How does an antibody grip a short helix whose greasy side chains sit among carboxylates, an amide and a histidine? That is the problem at this site on the bacterial hydrogenase maturation factor HypA. Covering hydrocarbon is favorable, but every polar group buried along with it gives up water and needs another partner.

The target sequence is: MVQSLLGLVEQYAEESGAHAVTKVVVQIGVLSGIEPHLLEIAFNTFKEGTVAQDAELVMEIEPLRLVCQDCGGEFSKEELSAVCPGCGSLNTEITGGEDMYLKSLEMECDEEKAEG

The starting antibody Fv is: VH: QVQLVESGGGVVRPGRSLRLSCAASGFTFSDYPMNWVRQAPGKGLEWVAYITDKGHTKYYRDSVKGRFTISRDDSKNTLYLQMNSLRTEDTAVYYCARLKLGPLDDFSISYYMDVWGLGTTVTVSS VL: DIVMTQSPLSLSVTPGEPASISCRSSQSLLDTDGATLLDWYLQKPGHSPQLLIYLVSRRFSGVPDRFSGSGSGTEYTLKISRVEAEDVGVYYCMQLLQIPYTFGQGTKLEIK

This is the structural model for those sequences.
């Protein structure tokens, strides 16, 4: 996982002509199975010797987002509950909070390129 | 040679404050996340707080959140626990503990508390 | 929170005989990278805790080979093949998968 994240960071840095990555921002869905403190420890370990070796990891927790199929209400929960707070329905669909993804990078470039 | 020594414990009344210190020696303090773990008299171990090696991320057990603040001063090799609004249920021996990454075998990243301090006693009573 | 449940909570053993301590977690301790984040600690009388076992089964440096750990999923075991007098104390399992970190209630080992 962290190795895949760092591979993606290196790919973006290469595509942008960057010599250093200074900040890596990730969003972590509550249903992703990723524990933020473990991700941070692993990132700080594996970043050594990479373009991101001095980078700060910023982790943003993405709550579970749902839409009620009965009343159409949209809601967010940090707990694993699918009950609509407006009508009490269990007929809800998850619309967010299931994944981790790279949100943004800050980089030091020799020459400005497309930003990724 | 690697050592953690806590201080700042004492006897106080409920509602008062204490600041615990944990002095580190024999290792590069700034490389390690740190924890506070407590043990009430005759009871088991209870994790209290965590701070990252950079000091940017802090976590607390729910029962102390908003009252306790973990911090570190890497220039002094010292971990702190500021304890405000103390309650009788906060009575315990408080240990600081270093979180270390174990040997990297294949893809296994291990985490463990390999160095513990001697403990400092906090008693909160009327 | 992940609840850690130890069994037994107290154990009396004749020196030279084996001991076994069970630890159950309320959910799997396997992380997304395949590590099972379960430690065992010993607190000897009057002392601070010391690490014995990490990653379920790996002995920390200096821990005698009579200590072994096993388990997976939600069930874990610490075994002492031949109990010695210096093994007296309270044994804790601990999970490091999720904040808050949580310990079992402890198992007190005594010499009979």
């Amino acid at each position: 996982m962290v190795q895949s994240l760092l591979g993606l960071v290196e790919q973006y840095a290469e595509e942008s002509g960057a010599h250093a990555v200074t900040k890596v921002v990730v969003q972590i869905g509550v249903l992703s199975g990723i524990e933020p403190h473990l991700l941070e420890i692993a990132f700080n370990t594996f970043k050594e010797g990479t373009v991101a070796q001095d980078a700060e990891l910023v982790m943003e927790i993405e709550p579970l987002r749902l839409v009620c199929q009965d009343c159409g209400g949209e809601f967010s929960k940090e707990e694993l509950s699918a009950v609509c707070p407006g009508c009490g329905s269990l007929n809800t669909e998850i619309t967010g909070g299931e994944d981790m993804y790279l949100k943004s990078l800050e980089m030091e470039c020799d020459e400005e390129k497309a930003e990724g | 040679q690697v050592q953690l020594v806590e201080s700042g414990g004492g006897v106080v009344r409920p509602g008062r404050s204490l600041r615990l210190s944990c002095a580190a020696s024999g290792f590069t303090f700034s490389d390690y996340p740190m924890n506070w773990v407590r043990q009430a008299p005759g009871k088991g171990l209870e994790w209290v707080a965590y701070i990252t090696d950079k000091g940017h991320t802090k976590y607390y057990r729910d029962s102390v959140k908003g009252r306790f603040t973990i911090s570190r001063d890497d220039s002094k090799n010292t971990l702190y626990l500021q304890m405000n609004s103390l309650r009788t249920e906060d009575t315990a021996v408080y240990y600081c503990a270093r979180l270390k990454l174990g040997p990297l075998d294949d893809f296994s990243i291990s985490y463990y508390m390999d160095v513990w301090g001697l403990g400092t006693t906090v008693t909160v009573s009327s | 929170d992940i609840v850690m449940t130890q069994s037994p909570l107290s154990l009396s053993v004749t020196p030279g005989e084996p001991a076994s301590i069970s630890c159950r977690s309320s959910q799997s301790l396997l992380d997304t990278d395949g590590a099972t984040l379960l430690d065992w600690y010993l607190q000897k009388p009057g002392h601070s805790p010391q690490l014995l076992i990490y990653l379920v089964s790996r002995r920390f440096s200096g821990v005698p080979d009579r200590f072994s750990g096993s388990g997976s999923g939600t069930e874990y075991t610490l075994k002492i093949s031949r109990v010695e007098a210096e093994d007296v104390g309270v044994y804790y399992c601990m999970q490091l998968l999720q904040i808050p970190y949580t310990f079992g209630q402890g198992t007190k080992l005594e010499i009979k």

All structures and outcomes here are computed, reflecting a model's assessment of the interface rather than any measurement. Antibody residues carry H: or L: for the heavy or light chain and are numbered sequentially along each chain; residues without a prefix belong to HypA. Each mutant is compared with the parent sequence, meaning the best design up to that point.

The first mutant, L:D33Y, changes a CDR-L1 aspartate that lies against Met1 and hydrogen-bonds to its backbone. Predicted binding is essentially unchanged. The tyrosine touches Met1 and Ala42 but lacks the hydrogen bond, and several contacts shift or lapse elsewhere. Added surface may simply offset those losses, and the aspartate stays.

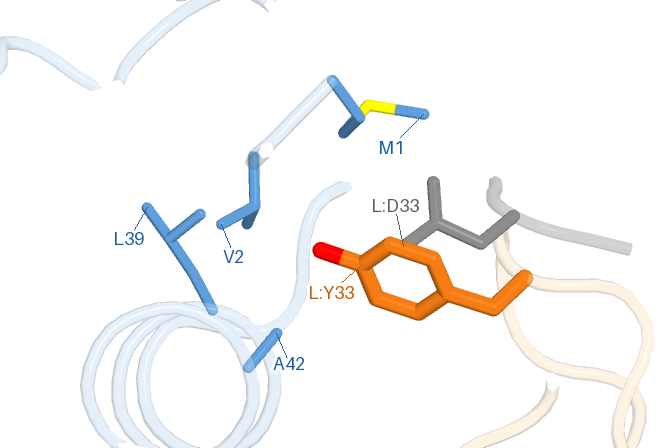
L:D33Y is shown near Met1, Val2, Leu39 and Ala42, with the old side chain gray, the new one orange and target residues blue. In every panel, a dashed line is a polar contact in that particular model; the text follows the consensus of the predictions, so the two can differ.

In CDR-H2, H:T57I replaces a threonine that hydrogen-bonds to Glu40. The substitution is predicted to destabilize the complex. No reliable structure emerges, but isoleucine keeps threonine's branching while dropping its hydroxyl, so a carboxylate deprived of its partner is a likely cause.

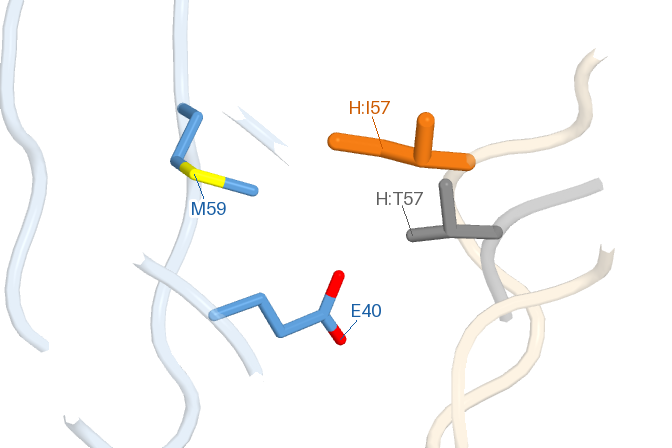
H:T57I is shown with Glu40 and Met59.

The next mutant combines H:I109L, L:Q98K and L:I99V. In the parent sequence, H:Ile109 of CDR-H3 rests on Ala42 and Phe46, while in CDR-L3, L:Gln98 hydrogen-bonds to Glu35 and L:Ile99 leans on His37. The result is a predicted loss. Lysine near a glutamate looks attractive, but the modelled arrangement is too uncertain to show whether they pair, and this mutant alone cannot assign blame.

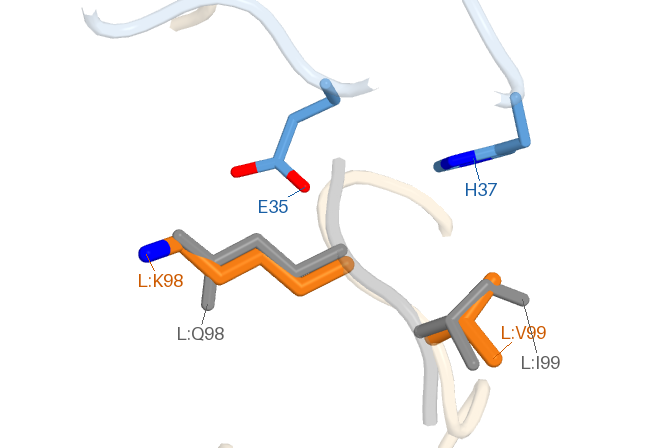
L:Q98K and L:I99V are shown with Glu35 and His37.

Taken alone, L:I99V trims one carbon from the side chain lying against His37. This mutant is a poorer predicted binder, again without a dependable structure. The contact may need isoleucine's full reach, and the substitution could account for at least part of the preceding loss.

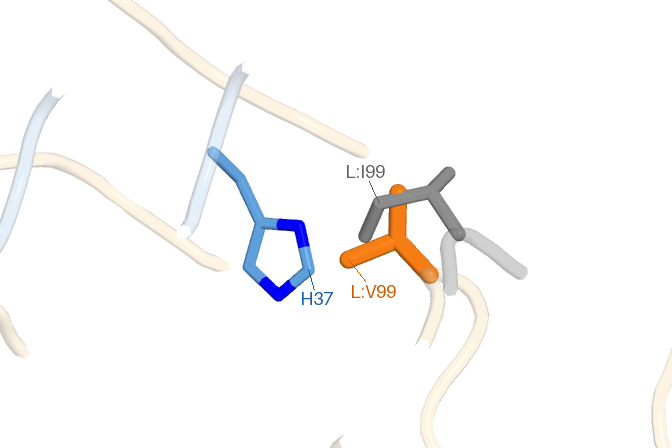
L:I99V is shown beside His37.

H:T57Y, H:L99I and H:Y111W alter the threonine bonded to Glu40 and two CDR-H3 residues: H:Leu99, which grazes Ile41, and H:Tyr111, which covers Leu38 and Ile41. Together they are predicted to destabilize the complex. The new contacts cannot be read with confidence. Losing the threonine's hydrogen bond would fit the H:T57I result, though tryptophan might also crowd the helix.

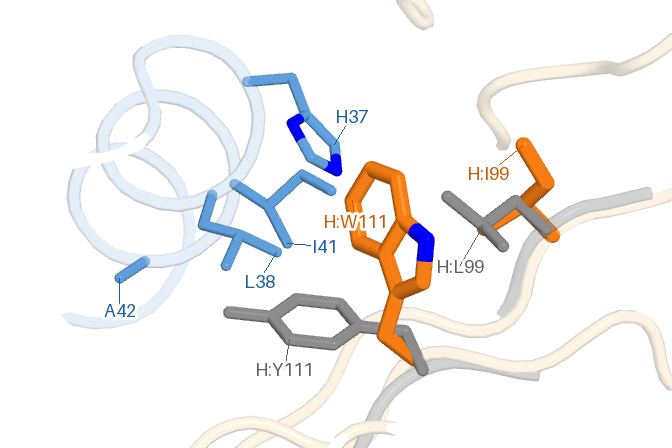
H:Y111W and H:L99I are laid onto the parent's pose near His37, Leu38, Ile41 and Ala42.

Back in CDR-L1, L:T32I replaces a threonine that sits against Gly33. It brings a predicted gain and enters the parent sequence. The isoleucine only brushes Met1, Ser32, Gly33 and Ile34, so the contacts explain little. Unlike H:Thr57, this threonine has no modelled hydrogen bond to the target, and a nonpolar replacement may be cheaper to shield from water.

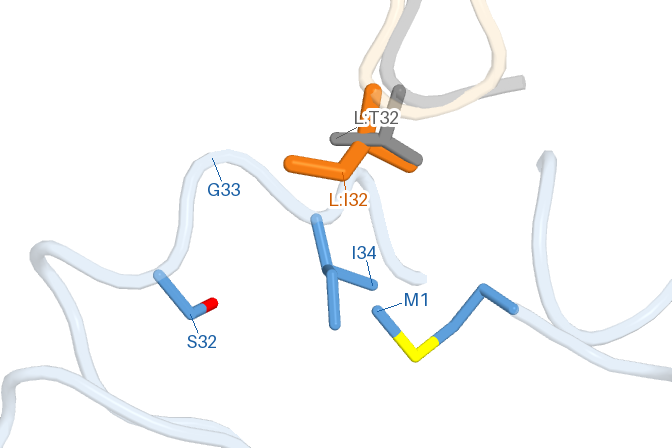
L:T32I is shown with Met1, Ser32, Gly33 and Ile34.

Next door, L:D31Y changes an aspartate that scarcely reaches Leu38. The mutant is a better predicted binder and becomes the parent sequence. The tyrosine lies across Ile34, Glu35 and Leu38 and hydrogen-bonds to the Glu35 backbone. Elsewhere, H:Asp53 gains a hydrogen bond to Asn44, and the L:Leu96 backbone regains one to His37. Tyrosine probably suits this spot because it offers both a ring and a polar group, while removing a negative charge near Glu35.

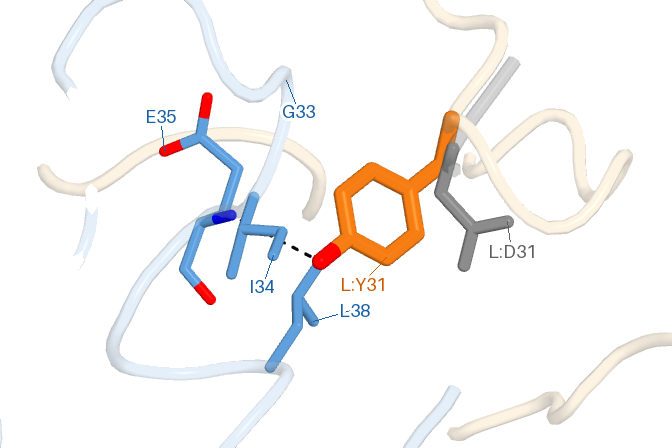
L:D31Y is shown with Gly33, Ile34, Glu35 and Leu38.

L:Y31T, L:L96Q and L:I99S exchange that tyrosine and two neighbors of His37: L:Leu96, bonded through its backbone, and L:Ile99, touching through its side chain. The predicted loss is large, and the model cannot place the antibody reliably. Threonine and serine are probably too short to cover what tyrosine and isoleucine did, although the three effects cannot be separated.

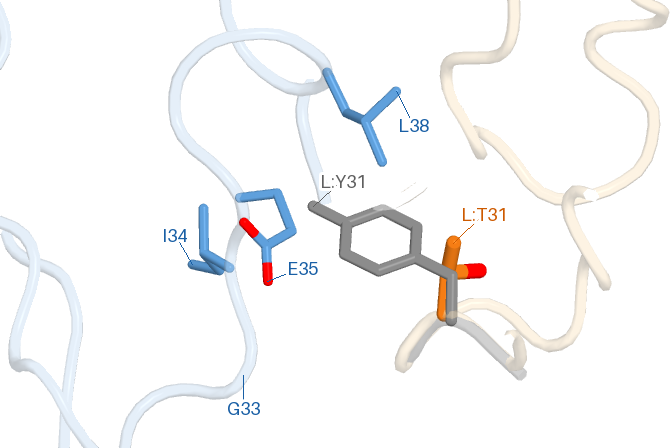
L:Y31T is laid onto the parent's pose beside Gly33, Ile34, Glu35 and Leu38.

Another mutant joins H:T52H, L:L96H and L:L97K. H:Thr52 in CDR-H2 touches Glu40, L:Leu96 has its backbone bond to His37, and L:Leu97 skims Glu35, His37 and Leu38. Predicted binding holds level, so the parent sequence stands. H:His52 keeps the Glu40 contact and hydrogen-bonds to Asn44, while H:Tyr50 loses contact with Ile41. The light-chain contacts persist, perhaps because backbone bonds and glancing touches ask little of a side chain.

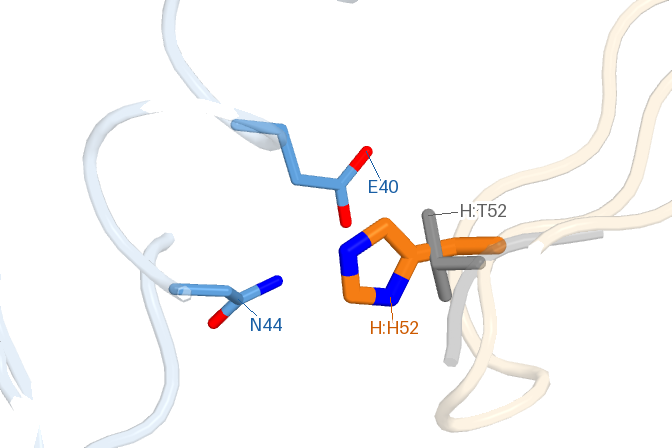
H:T52H is shown with Glu40 and Asn44.

H:T52R, H:L101G and L:I32L change the same threonine by Glu40, a CDR-H3 leucine resting on Ile41 and Thr45, and the isoleucine now settled against Gly33 and Ile34. This combination is a poorer predicted binder. H:Arg52 forms a salt bridge with Glu40 and a hydrogen bond to the Leu57 backbone, and L:Leu32 keeps both contacts. However, H:Gly101 hardly reaches the helix, and H:Tyr50 leaves Ile41. Lost nonpolar packing plausibly outweighs the new polar bonds.

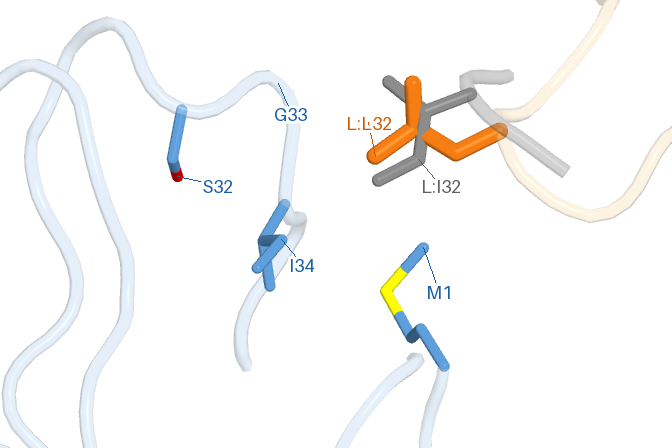
L:I32L is shown with Met1, Ser32, Gly33 and Ile34.

H:L101F puts an aromatic ring in place of the leucine on Ile41 and Thr45. The prediction is about the same, and the substitution is set aside. Phenylalanine covers the same pair. H:Pro103 and H:Ile109 gain contact with Thr45, but H:Tyr50 loses Ile41 and H:Asp53 loses its bond to Asn44, suggesting an even trade.

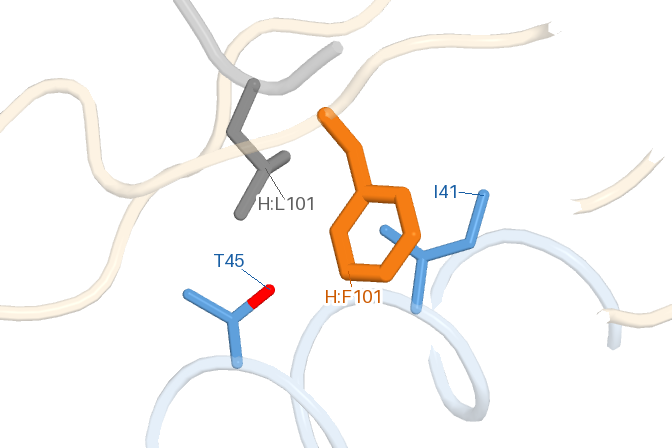
H:L101F is shown with Ile41 and Thr45.

L:I99Y likewise swaps an aliphatic side chain for a ring, at the isoleucine against His37. It is predicted to destabilize the complex severely. The tyrosine still touches His37, so the contacts do not explain the drop. Given the predicted loss with valine too, this position seems to require a particular size and shape.

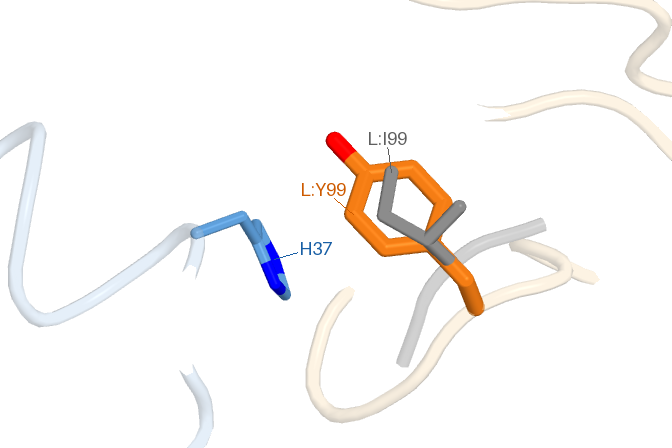
L:I99Y is shown beside His37.

H:P33Y, H:L101F and L:L37Y involve a CDR-H1 proline with no consistent target contact, the leucine on Ile41 and Thr45, and a CDR-L1 leucine on Leu38. The trio is predicted to stabilize the complex, and all three carry forward. H:Tyr33 meets Ile41 and hydrogen-bonds to Asn44, H:Phe101 touches both, and L:Tyr37 stays on Leu38. H:Pro103 reaches Thr45 and Phe46, and the H:Asp106 backbone bonds to Gln3, while H:Tyr50, H:Thr52 and H:Asp53 release Ile41, Glu40 and Asn44, respectively. Since H:L101F alone is neutral, the gain probably needs one or both tyrosines, possibly in concert with the phenylalanine.

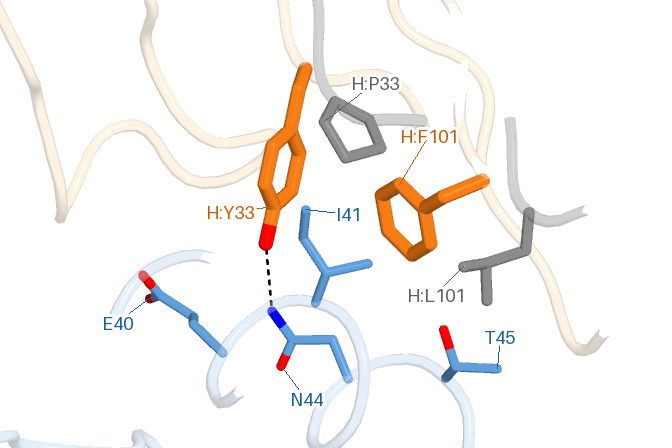
H:L101F and H:P33Y are shown with Glu40, Ile41, Asn44 and Thr45.

H:Y50G removes a CDR-H2 ring that now rests on His37. A predicted loss follows, and the tyrosine stays. Glycine makes no lasting target contact, and the H:Asp106 bond to Gln3 disappears. H:Tyr59 gains a hydrogen bond to Glu40 and H:Phe107 reaches Val2 and Phe46, but these apparently cannot repay the lost packing or a more flexible backbone.

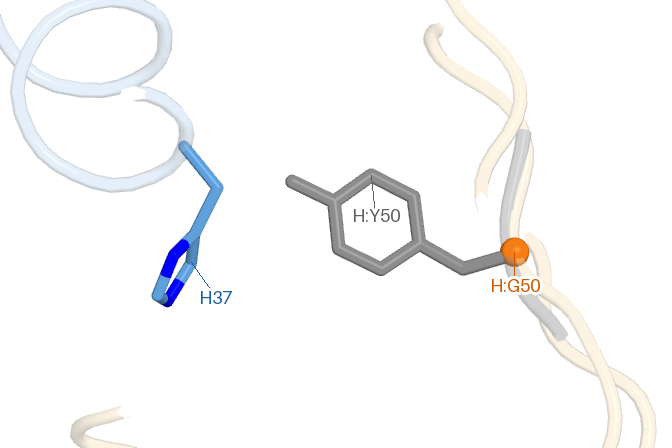
H:Y50G is shown beside His37.

In CDR-H3, H:S108G removes a serine side chain that just grazes Phe46. Predicted binding shows no clear change, and the serine is retained. Glycine grazes the same residue, suggesting that this side chain contributes little.

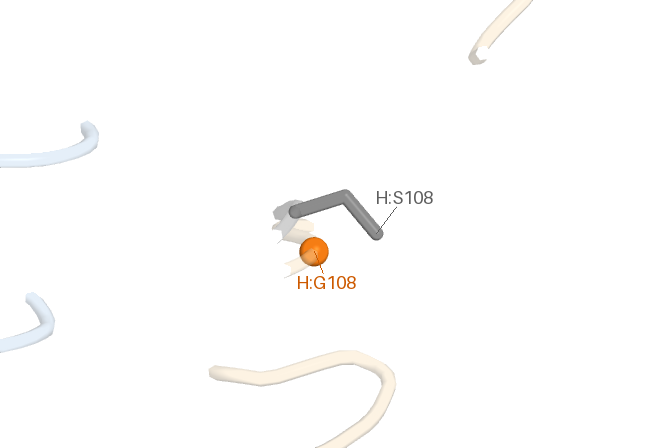
H:S108G is shown with no target residue near enough to draw.

The best design overall carries H:P33Y, H:L101F, L:D31Y, L:T32I and L:L37Y. It is a far better predicted binder than the start, with moderate confidence in its modelled interface. Its sequence is: VH: QVQLVESGGGVVRPGRSLRLSCAASGFTFSDYYMNWVRQAPGKGLEWVAYITDKGHTKYYRDSVKGRFTISRDDSKNTLYLQMNSLRTEDTAVYYCARLKFGPLDDFSISYYMDVWGLGTTVTVSS VL: DIVMTQSPLSLSVTPGEPASISCRSSQSLLYIDGATYLDWYLQKPGHSPQLLIYLVSRRFSGVPDRFSGSGSGTEYTLKISRVEAEDVGVYYCMQLLQIPYTFGQGTKLEIK

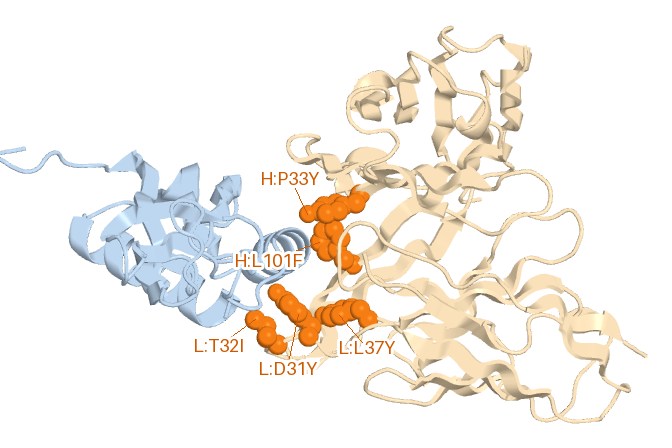
The final complex is shown with HypA pale blue, the antibody pale orange and side chains that differ from the start as orange spheres.

For this target, the predictions favor broad nonpolar cover of the helix, with polar partners placed alongside. Leu38, Ile41, Ala42, Thr45 and Phe46 are covered by a group that includes H:Pro103, H:Ile109, H:Tyr111 and leucine or phenylalanine at H:101. The loop before the helix favors tyrosine at L:31 and isoleucine at L:32, each supported by a single substitution, whereas the tyrosines at H:33 and L:37 are supported only in combination. The glutamates take neutral hydrogen-bond donors, H:Thr57 for Glu40 and L:Gln98 for Glu35. His37 is enclosed by H:Tyr50, H:Tyr59, L:Ile99 and L:Tyr101.

The predictions argue against shrinking or enlarging L:Ile99, removing the hydroxyl of H:Thr57, or putting glycine where a large side chain packs, as at H:50 and probably H:101. An added salt bridge or hydrogen bond does not ensure a predicted gain when packing is given up elsewhere.